# Nanobody replacements against a LytTR-type domain

The target is an HTH LytTR-type domain-containing protein from Bacteroidota, possibly one domain of it: MQKEKIYIQSQTGISFLDIKDILYCVAEGNYTKIMMTDNSSYIVSKHLKKIEEQLPAPIFFRCHRSWIINLNHVKEMCRNQKHTLIMNNHEAIKLSVRNIAKFRKTIDLCFNSFKN

The binder is a nanobody, which starts as: EVQLVESGGGLVQPGGSLRLSCAASGYTDGILVMGWYRQAPGKGREFVAAIIFSVFVKYADSVKGRFTISRDNSKNTVYLQMNSLRAEDTAVYYCAAKGMMSNEYDYWGQGTQVTVSS

Co-folded model of the target and the binder:
């Protein structure tokens, strides 16, 4: 398997980001902030939808109108705060009601592909 | 390519415990699922356990309650804690991984022998 990267144009110029190191992407006004696992970030002048199109599903999941998360960096799903995911950086991210069923289906499909 | 290396197998008495490890190396980006299969002599491979996105786990009914799968994403390592081992758990245990970034290749380790006997 070749190493997978995403190309972005940020405030510091052109960067090739390792997809495995992206924690999440969040809409901030006219910009998208890409948060990395090493606590660095990149600001790009693209809408979140355009960033989403470059990211591999189902690993990157649009859990909210303003958030795309990397499911490989989810630490836990909180049972006491229904539909909340805790990321490895300890941020809590709420799934929208609309996306709960889609999220569960995504997990089931990943498992079924492995078992089969 | 992804390479999977199992370790931790061995000989153990009934009721004992072992912890298997599987280290993934190479181009591990986009691995969706890691887990374990086992194969006893003269039998087909059977599913044992899987971990999806590092937090969601599934188990075969025969090991549920006795085995625990976990993952360390910083090391790309998956563990299988096997407790209350029985003679029927004797098998070669294979680490397996499923990726999504390429044509969904199945990756397999070489296997590690687990023998449960007096």

Residues are numbered sequentially along each chain, not by an antibody scheme. All structures and binding outcomes here are predictions from modeling, not measurements.

The site spans the target's helical stretch from F103 to K115, its loops around I59 and N72, and its N-terminus. Initially, binder L32 and F53 lie against target P58, I59 and C110, while binder V33, Y37, F47, A50, A96 and K98 surround target F114. Each mutant is made from, and compared with, the baseline: the best design so far.

## L32V/F53Q/K98H

Mutant L32V/F53Q/K98H is predicted to be a severely compromised binder. No reliable pose emerges. In the baseline, binder L32 and F53 share target P58, I59 and C110, with F53 also reaching L71 and I107, and binder K98 rests on target S113 and F114. Shrinking one hydrophobic side chain and making another polar plausibly undermines this patch, but the three effects cannot be separated.

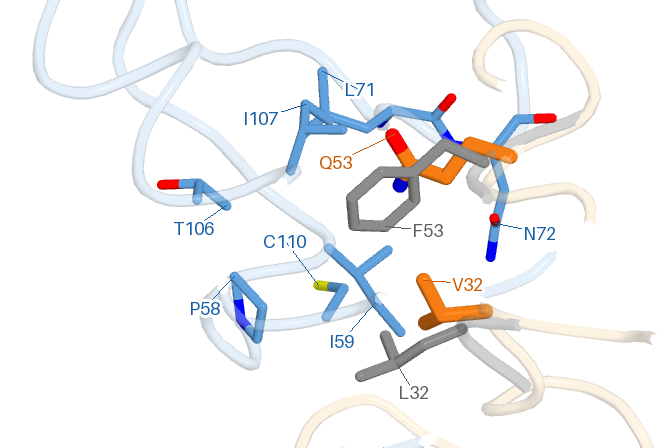
F53Q and L32V overlaid on the earlier pose near target P58, I59 and C110, with old side chains gray, new ones orange and target residues blue. Only one of the repeated predictions is pictured each time, with dashes for its possible hydrogen bonds; the text follows the consensus of the predictions, so the two can differ.

## F53L/M101L/Y107N

Once F53L/M101L/Y107N is introduced, the binder is expected to become much weaker. Its placement is again uncertain. Of these binder residues, only F53 had steady target contacts, so the lost ring is a natural suspect, although Y107 could matter to the nanobody's own structure.

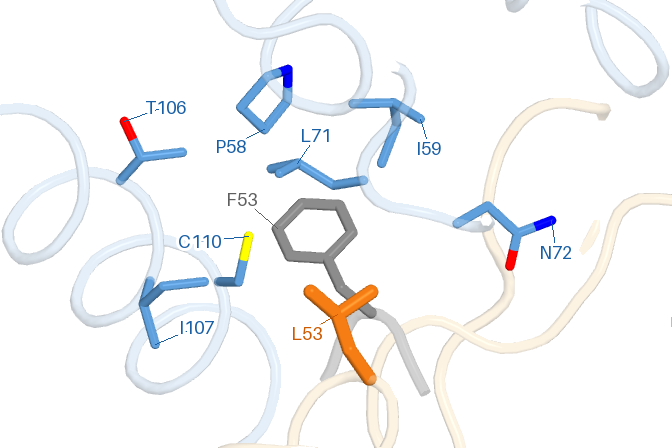
F53L beside target P58, I59, L71 and I107.

## Y27D/A50I

The predicted affinity of Y27D/A50I trails the baseline's by far. The mutant has no dependable pose. Binder Y27 lay against target M1, and binder A50 against target F111 and F114. Isoleucine may be too bulky beneath those rings, and aspartate is a poor partner for a methionine side chain.

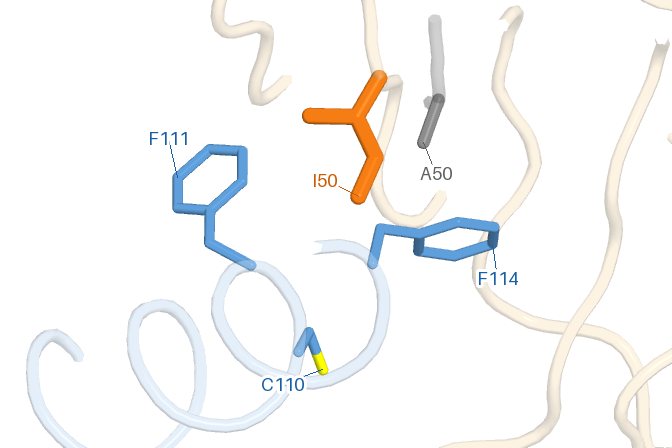
A50I beside target C110, F111 and F114.

## V33A/I52F

Relative to the baseline, V33A/I52F makes the modeled interaction weaker. Binder A33 keeps target F114 but loses C110. Binder F52 retains target C110 and F111 and trades I107 for F114. The larger ring apparently does not make up for the lost aliphatic contacts.

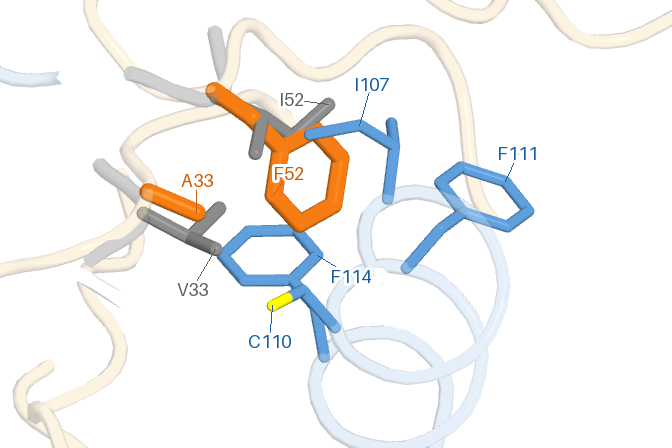
I52F and V33A among target I107, C110, F111 and F114.

## S54L/K98Y

Mutant S54L/K98Y is predicted to be a badly compromised binder. It cannot be placed with confidence. Binder S54 only grazed target N72, whereas binder K98 lay along target S113 and F114. A rigid ring may fit there less easily than lysine's flexible chain, though S54L could also be responsible.

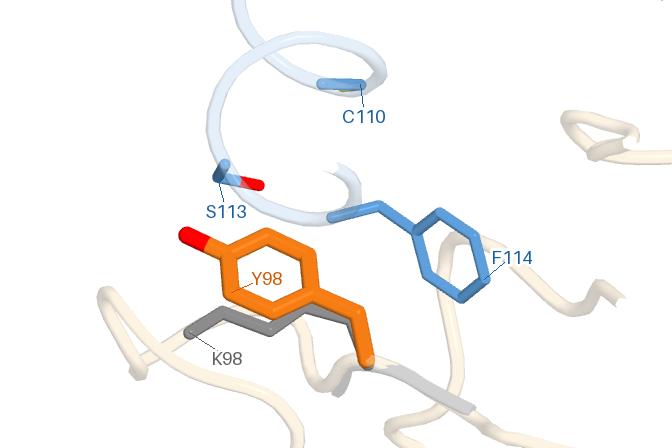
K98Y overlaid on the earlier pose, beside target C110, S113 and F114.

## A50P/G99R

With A50P/G99R, the binder is expected to become weaker. Binder P50 still meets target F111 and F114, and binder R99, like the glycine, finds no steady partner. The pose shifts: binder D29 leaves target K20, and binder L32 exchanges target P58 and I59 for L71. Adding proline and removing glycine both restrict the backbone, which could explain the movement.

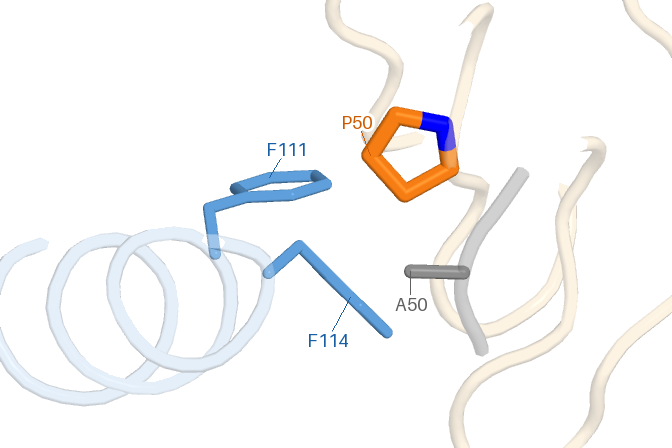
A50P beside target F111 and F114.

## L32I/S54I/M100A

The predicted affinity of L32I/S54I/M100A exceeds that of the baseline. Binder I32 keeps leucine's contacts with target P58, I59 and C110. Binder I54 now lies against target N72, which serine hardly reached. Binder A100 gives up methionine's packing on target P56, A57 and I59, and only brushes A57 and P58. The added surface at 54 may help, but no replacement is tested alone. All three enter the baseline.

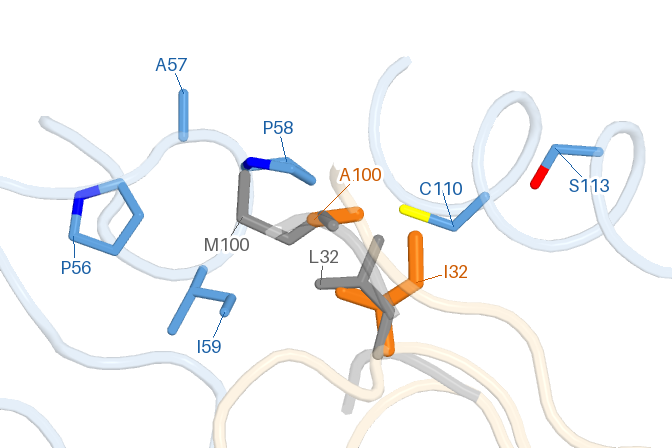
L32I and M100A near target P56, A57, P58, I59 and C110.

## I31V/V55I/M101L

I31V/V55I/M101L leaves the modeled interaction about as strong as the baseline's. Binder position 31 still only skims target N72, and position 101 still has no steady partner. Binder I55 touches target V74 where valine touched E76, and binder I52 loses target C110. These conservative replacements seem tolerated, but are not carried forward.

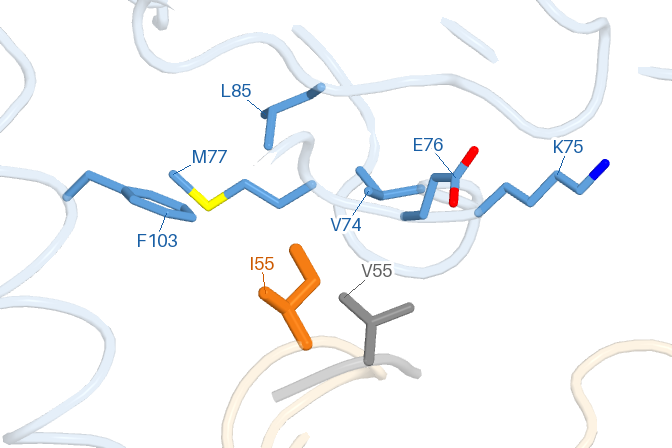
V55I near target V74, K75, E76 and M77.

## G35V/V55L/K98G

Mutant G35V/V55L/K98G is predicted to be a severely compromised binder. No trustworthy pose is found. Binder V55 had touched target E76, while the other two positions flank target F114. Valine may crowd that ring where binder G35 just grazed it, and glycine at 98 removes a side chain that covered it.

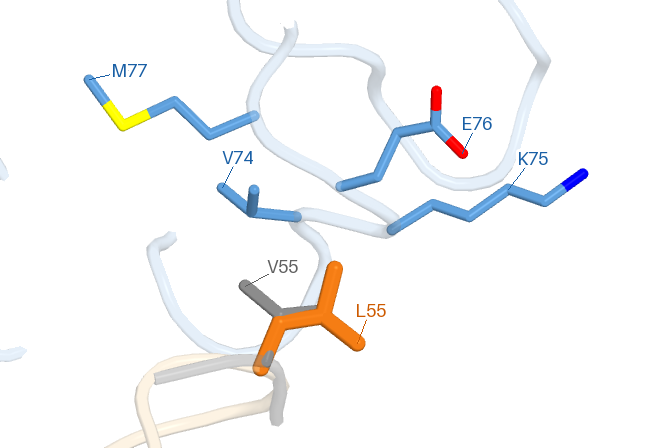
V55L overlaid on the earlier pose, near target V74, E76 and M77.

## D29F/G30Y

Once D29F/G30Y is introduced, the binder is expected to become tighter. Binder D29 touched only target K20; F29 adds I19, I59 and F60, and its backbone hydrogen-bonds to target N72. Binder G30 scarcely reached target I59; Y30 lies against Q2, K3, P56 and I59 and hydrogen-bonds to the K3 backbone.

The rings seem to cover previously unused surface, outweighing the loss of binder I52's contact with target C110 and binder F53's with target N72. Both replacements join the baseline.

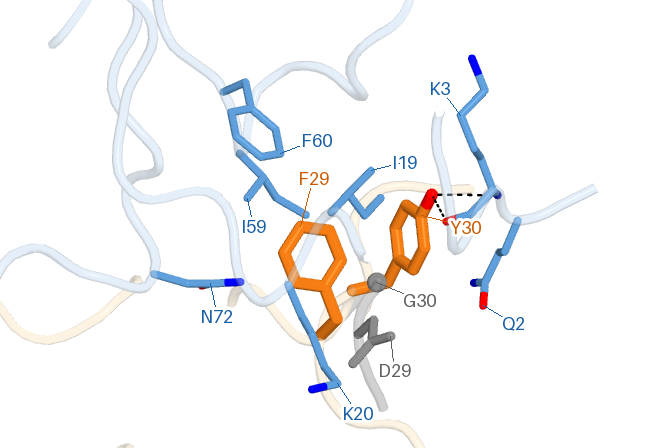
D29F and G30Y among target Q2, K3, I19, K20, I59, F60 and N72.

## F53M/K58Y/M101L

The predicted affinity of F53M/K58Y/M101L trails that of the baseline. Binder F53 bridged target I59, L71 and I107, but methionine keeps only L71. Binder Y58 still touches target F111 but forfeits lysine's salt bridge to target D108. Binder L101 has no steady contact. Either loss could account for the decline, even though binder I52 regains target C110.

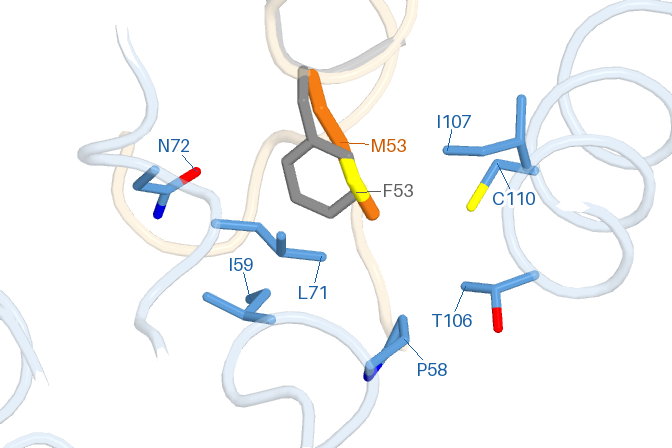
F53M near target I59, L71 and I107.

## I32F/A96P

Relative to the baseline, I32F/A96P makes the modeled interaction much weaker. Binder F32 adds target I107 to its P58, I59 and C110 contacts, but binder P96 loses alanine's contact with target F114. The pose shifts, binder V33 leaves target C110, and binder Y37 loses its hydrogen bonds to the backbone of target F114 and K115. Extra bulk or a proline-distorted strand may be unseating the target helix.

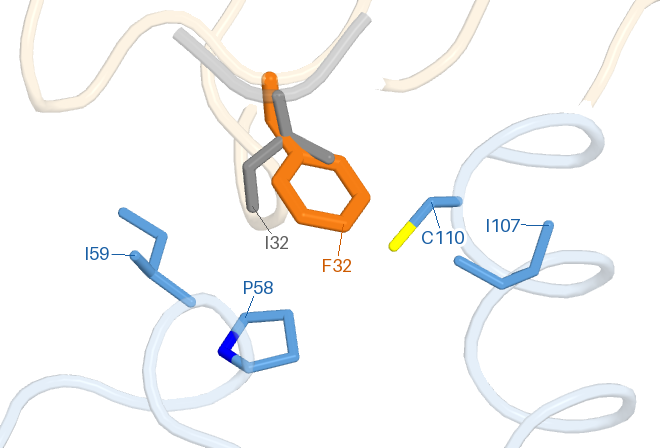
I32F beside target P58, I59, I107 and C110.

## F53R/K98L

Mutant F53R/K98L is predicted to be a badly compromised binder. Binder R53 keeps target L71 and reaches N72, hydrogen-bonding to its backbone, but abandons I59 and I107. Binder L98 preserves lysine's contacts with target S113 and F114, while binder F47 loses target F111. The likelier culprit is a charge replacing a ring among hydrophobic neighbors.

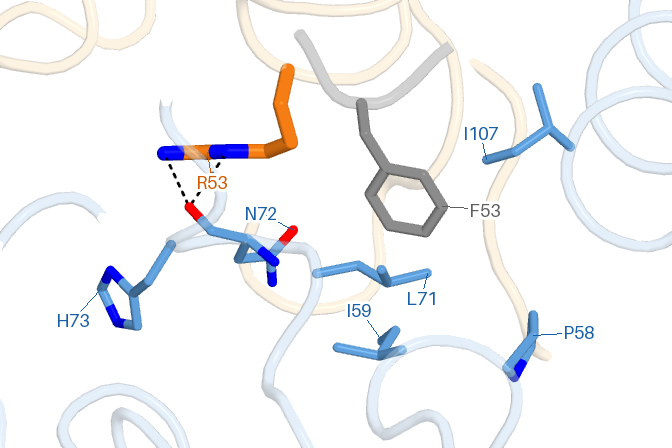
F53R near target I59, L71, N72 and I107.

## F53L/K58Y

With F53L/K58Y, the binder is expected to become weaker. Binder L53 holds target L71 but loses I59 and I107, so hydrophobicity alone seems insufficient without the ring's reach. Binder Y58 stays on target F111 and replaces the salt bridge to D108 with a hydrogen bond. Neither that bond nor a new contact between binder V55 and target M77 appears to compensate.

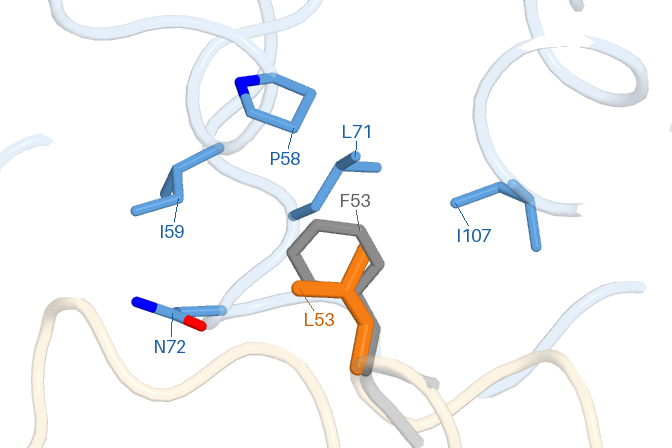
F53L near target I59, L71 and I107.

## Y30H/K98N

The predicted affinity of Y30H/K98N falls below the baseline's. Binder H30 only brushes target I59, losing tyrosine's contacts with Q2, K3 and P56 and its hydrogen bond. Binder N98 keeps target F114 but loses S113. Both side chains are shorter, and probably cover too little surface.

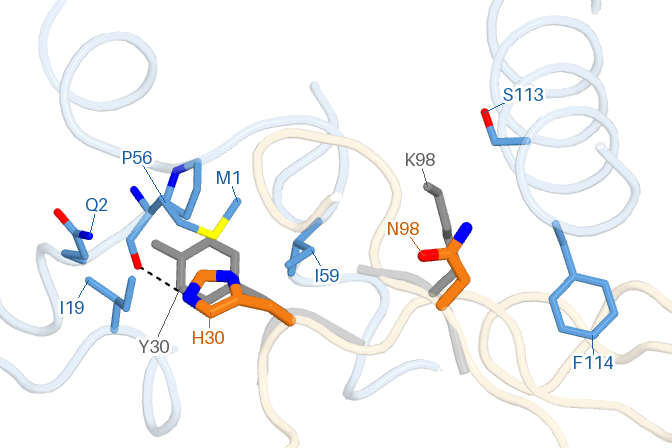
Y30H and K98N with target Q2, P56, I59, S113 and F114.

## F29H/F53T/M101L

Relative to the baseline, F29H/F53T/M101L makes the modeled interaction much weaker. Binder H29 retains target K20 and the backbone hydrogen bond to N72, but loses I19, I59 and F60. Binder T53 keeps only target L71, and binder L101 picks up target Q2. On target F111, binder F56 gains a contact as F47 loses one. Removing two phenylalanines from around target I59 probably costs the most.

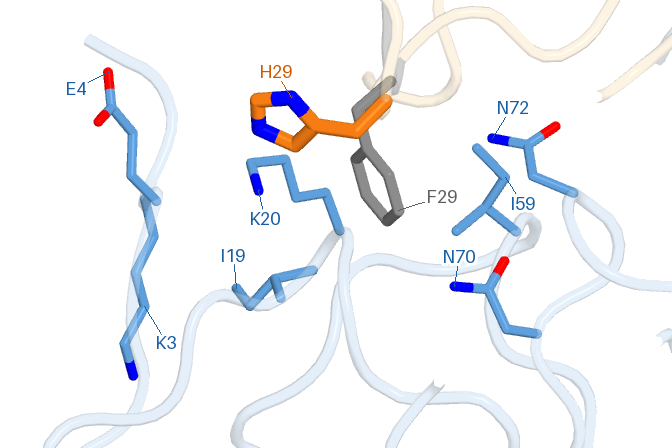
F29H near target I19, K20, I59 and N72.

## V57T/K98L

Mutant V57T/K98L is predicted to be an improved binder. Binder position 57 has no steady target contact before or after, and binder L98 touches target S113 and F114 just as lysine did, so the contacts do not explain the gain. Leucine may offer the ring a better nonpolar surface, which would also point to arginine as the problem in F53R/K98L. Both replacements enter the baseline.

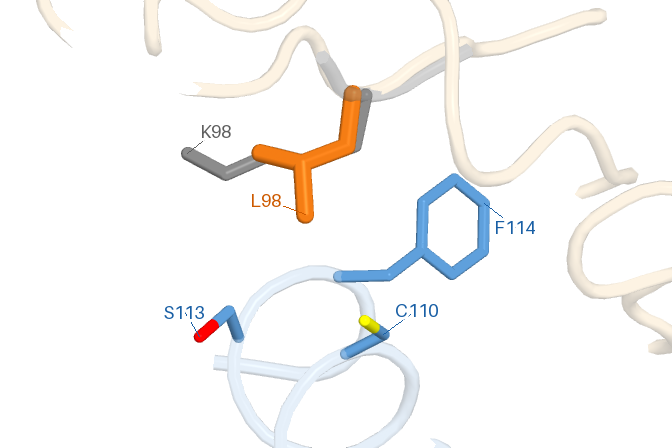
K98L beside target C110, S113 and F114.

## K58D/M101Y

Once K58D/M101Y is introduced, the binder is expected to become weaker. Binder D58 stays on target F111 but swaps the salt bridge with D108 for one with K115. Binder Y101 rests on target Q2, where methionine grazed P56. Despite new contacts from binder I52, I54 and F56, binder F53 loses target P58 and I107, and binder F47 loses target F111. The reversed charge may disturb this central packing.

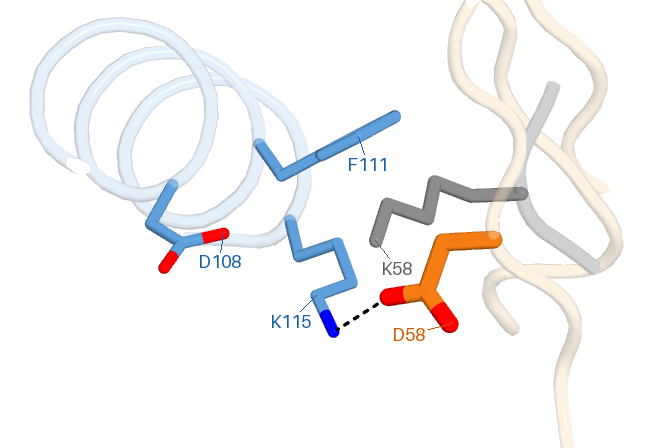
K58D among target D108, F111 and K115.

## The final design

The best design carries D29F/G30Y/L32I/S54I/V57T/K98L/M100A. It has a confidently modeled interface and is predicted to bind far better than the start.

Its sequence is: EVQLVESGGGLVQPGGSLRLSCAASGYTFYIIVMGWYRQAPGKGREFVAAIIFIVFTKYADSVKGRFTISRDNSKNTVYLQMNSLRAEDTAVYYCAALGAMSNEYDYWGQGTQVTVSS

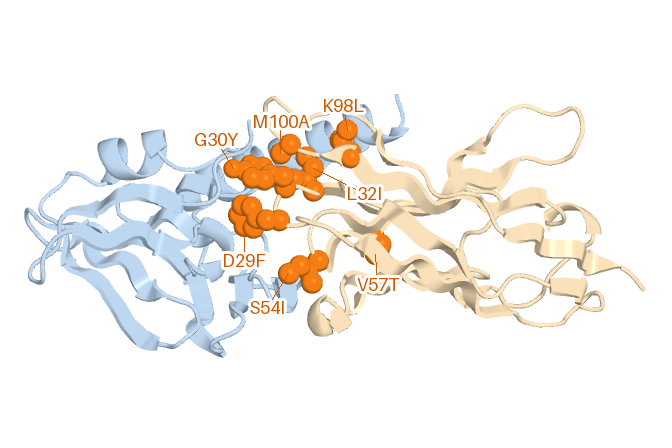
The final complex, with the target pale blue, the binder pale orange and side chains that differ from the start shown as orange spheres.

## What this target wants

The predictions favor broad hydrophobic coverage of two neighboring patches, although individual preferences are inferred from combined replacements.

Around target I59, they favor large aromatics: binder F29 reaching target I19 and F60, binder Y30 reaching the target's N-terminus, and binder F53 spanning target I59, L71 and I107. Isoleucine suits binder positions 32 and 54.

Around target F111 and F114, they favor a close fit: small binder residues G35, A50 and A96, aliphatic V33, I52 and L98, and the framework rings Y37 and F47, with Y37 hydrogen-bonding to the target backbone. Lysine at binder position 58 complements target D108.

The predictions disfavor giving up F53 or K58, histidine at binder 29 or 30, extra bulk at 32, 35, 50 or 52, and proline at 50 or 96. A new hydrogen bond or salt bridge does not appear to repay lost central packing.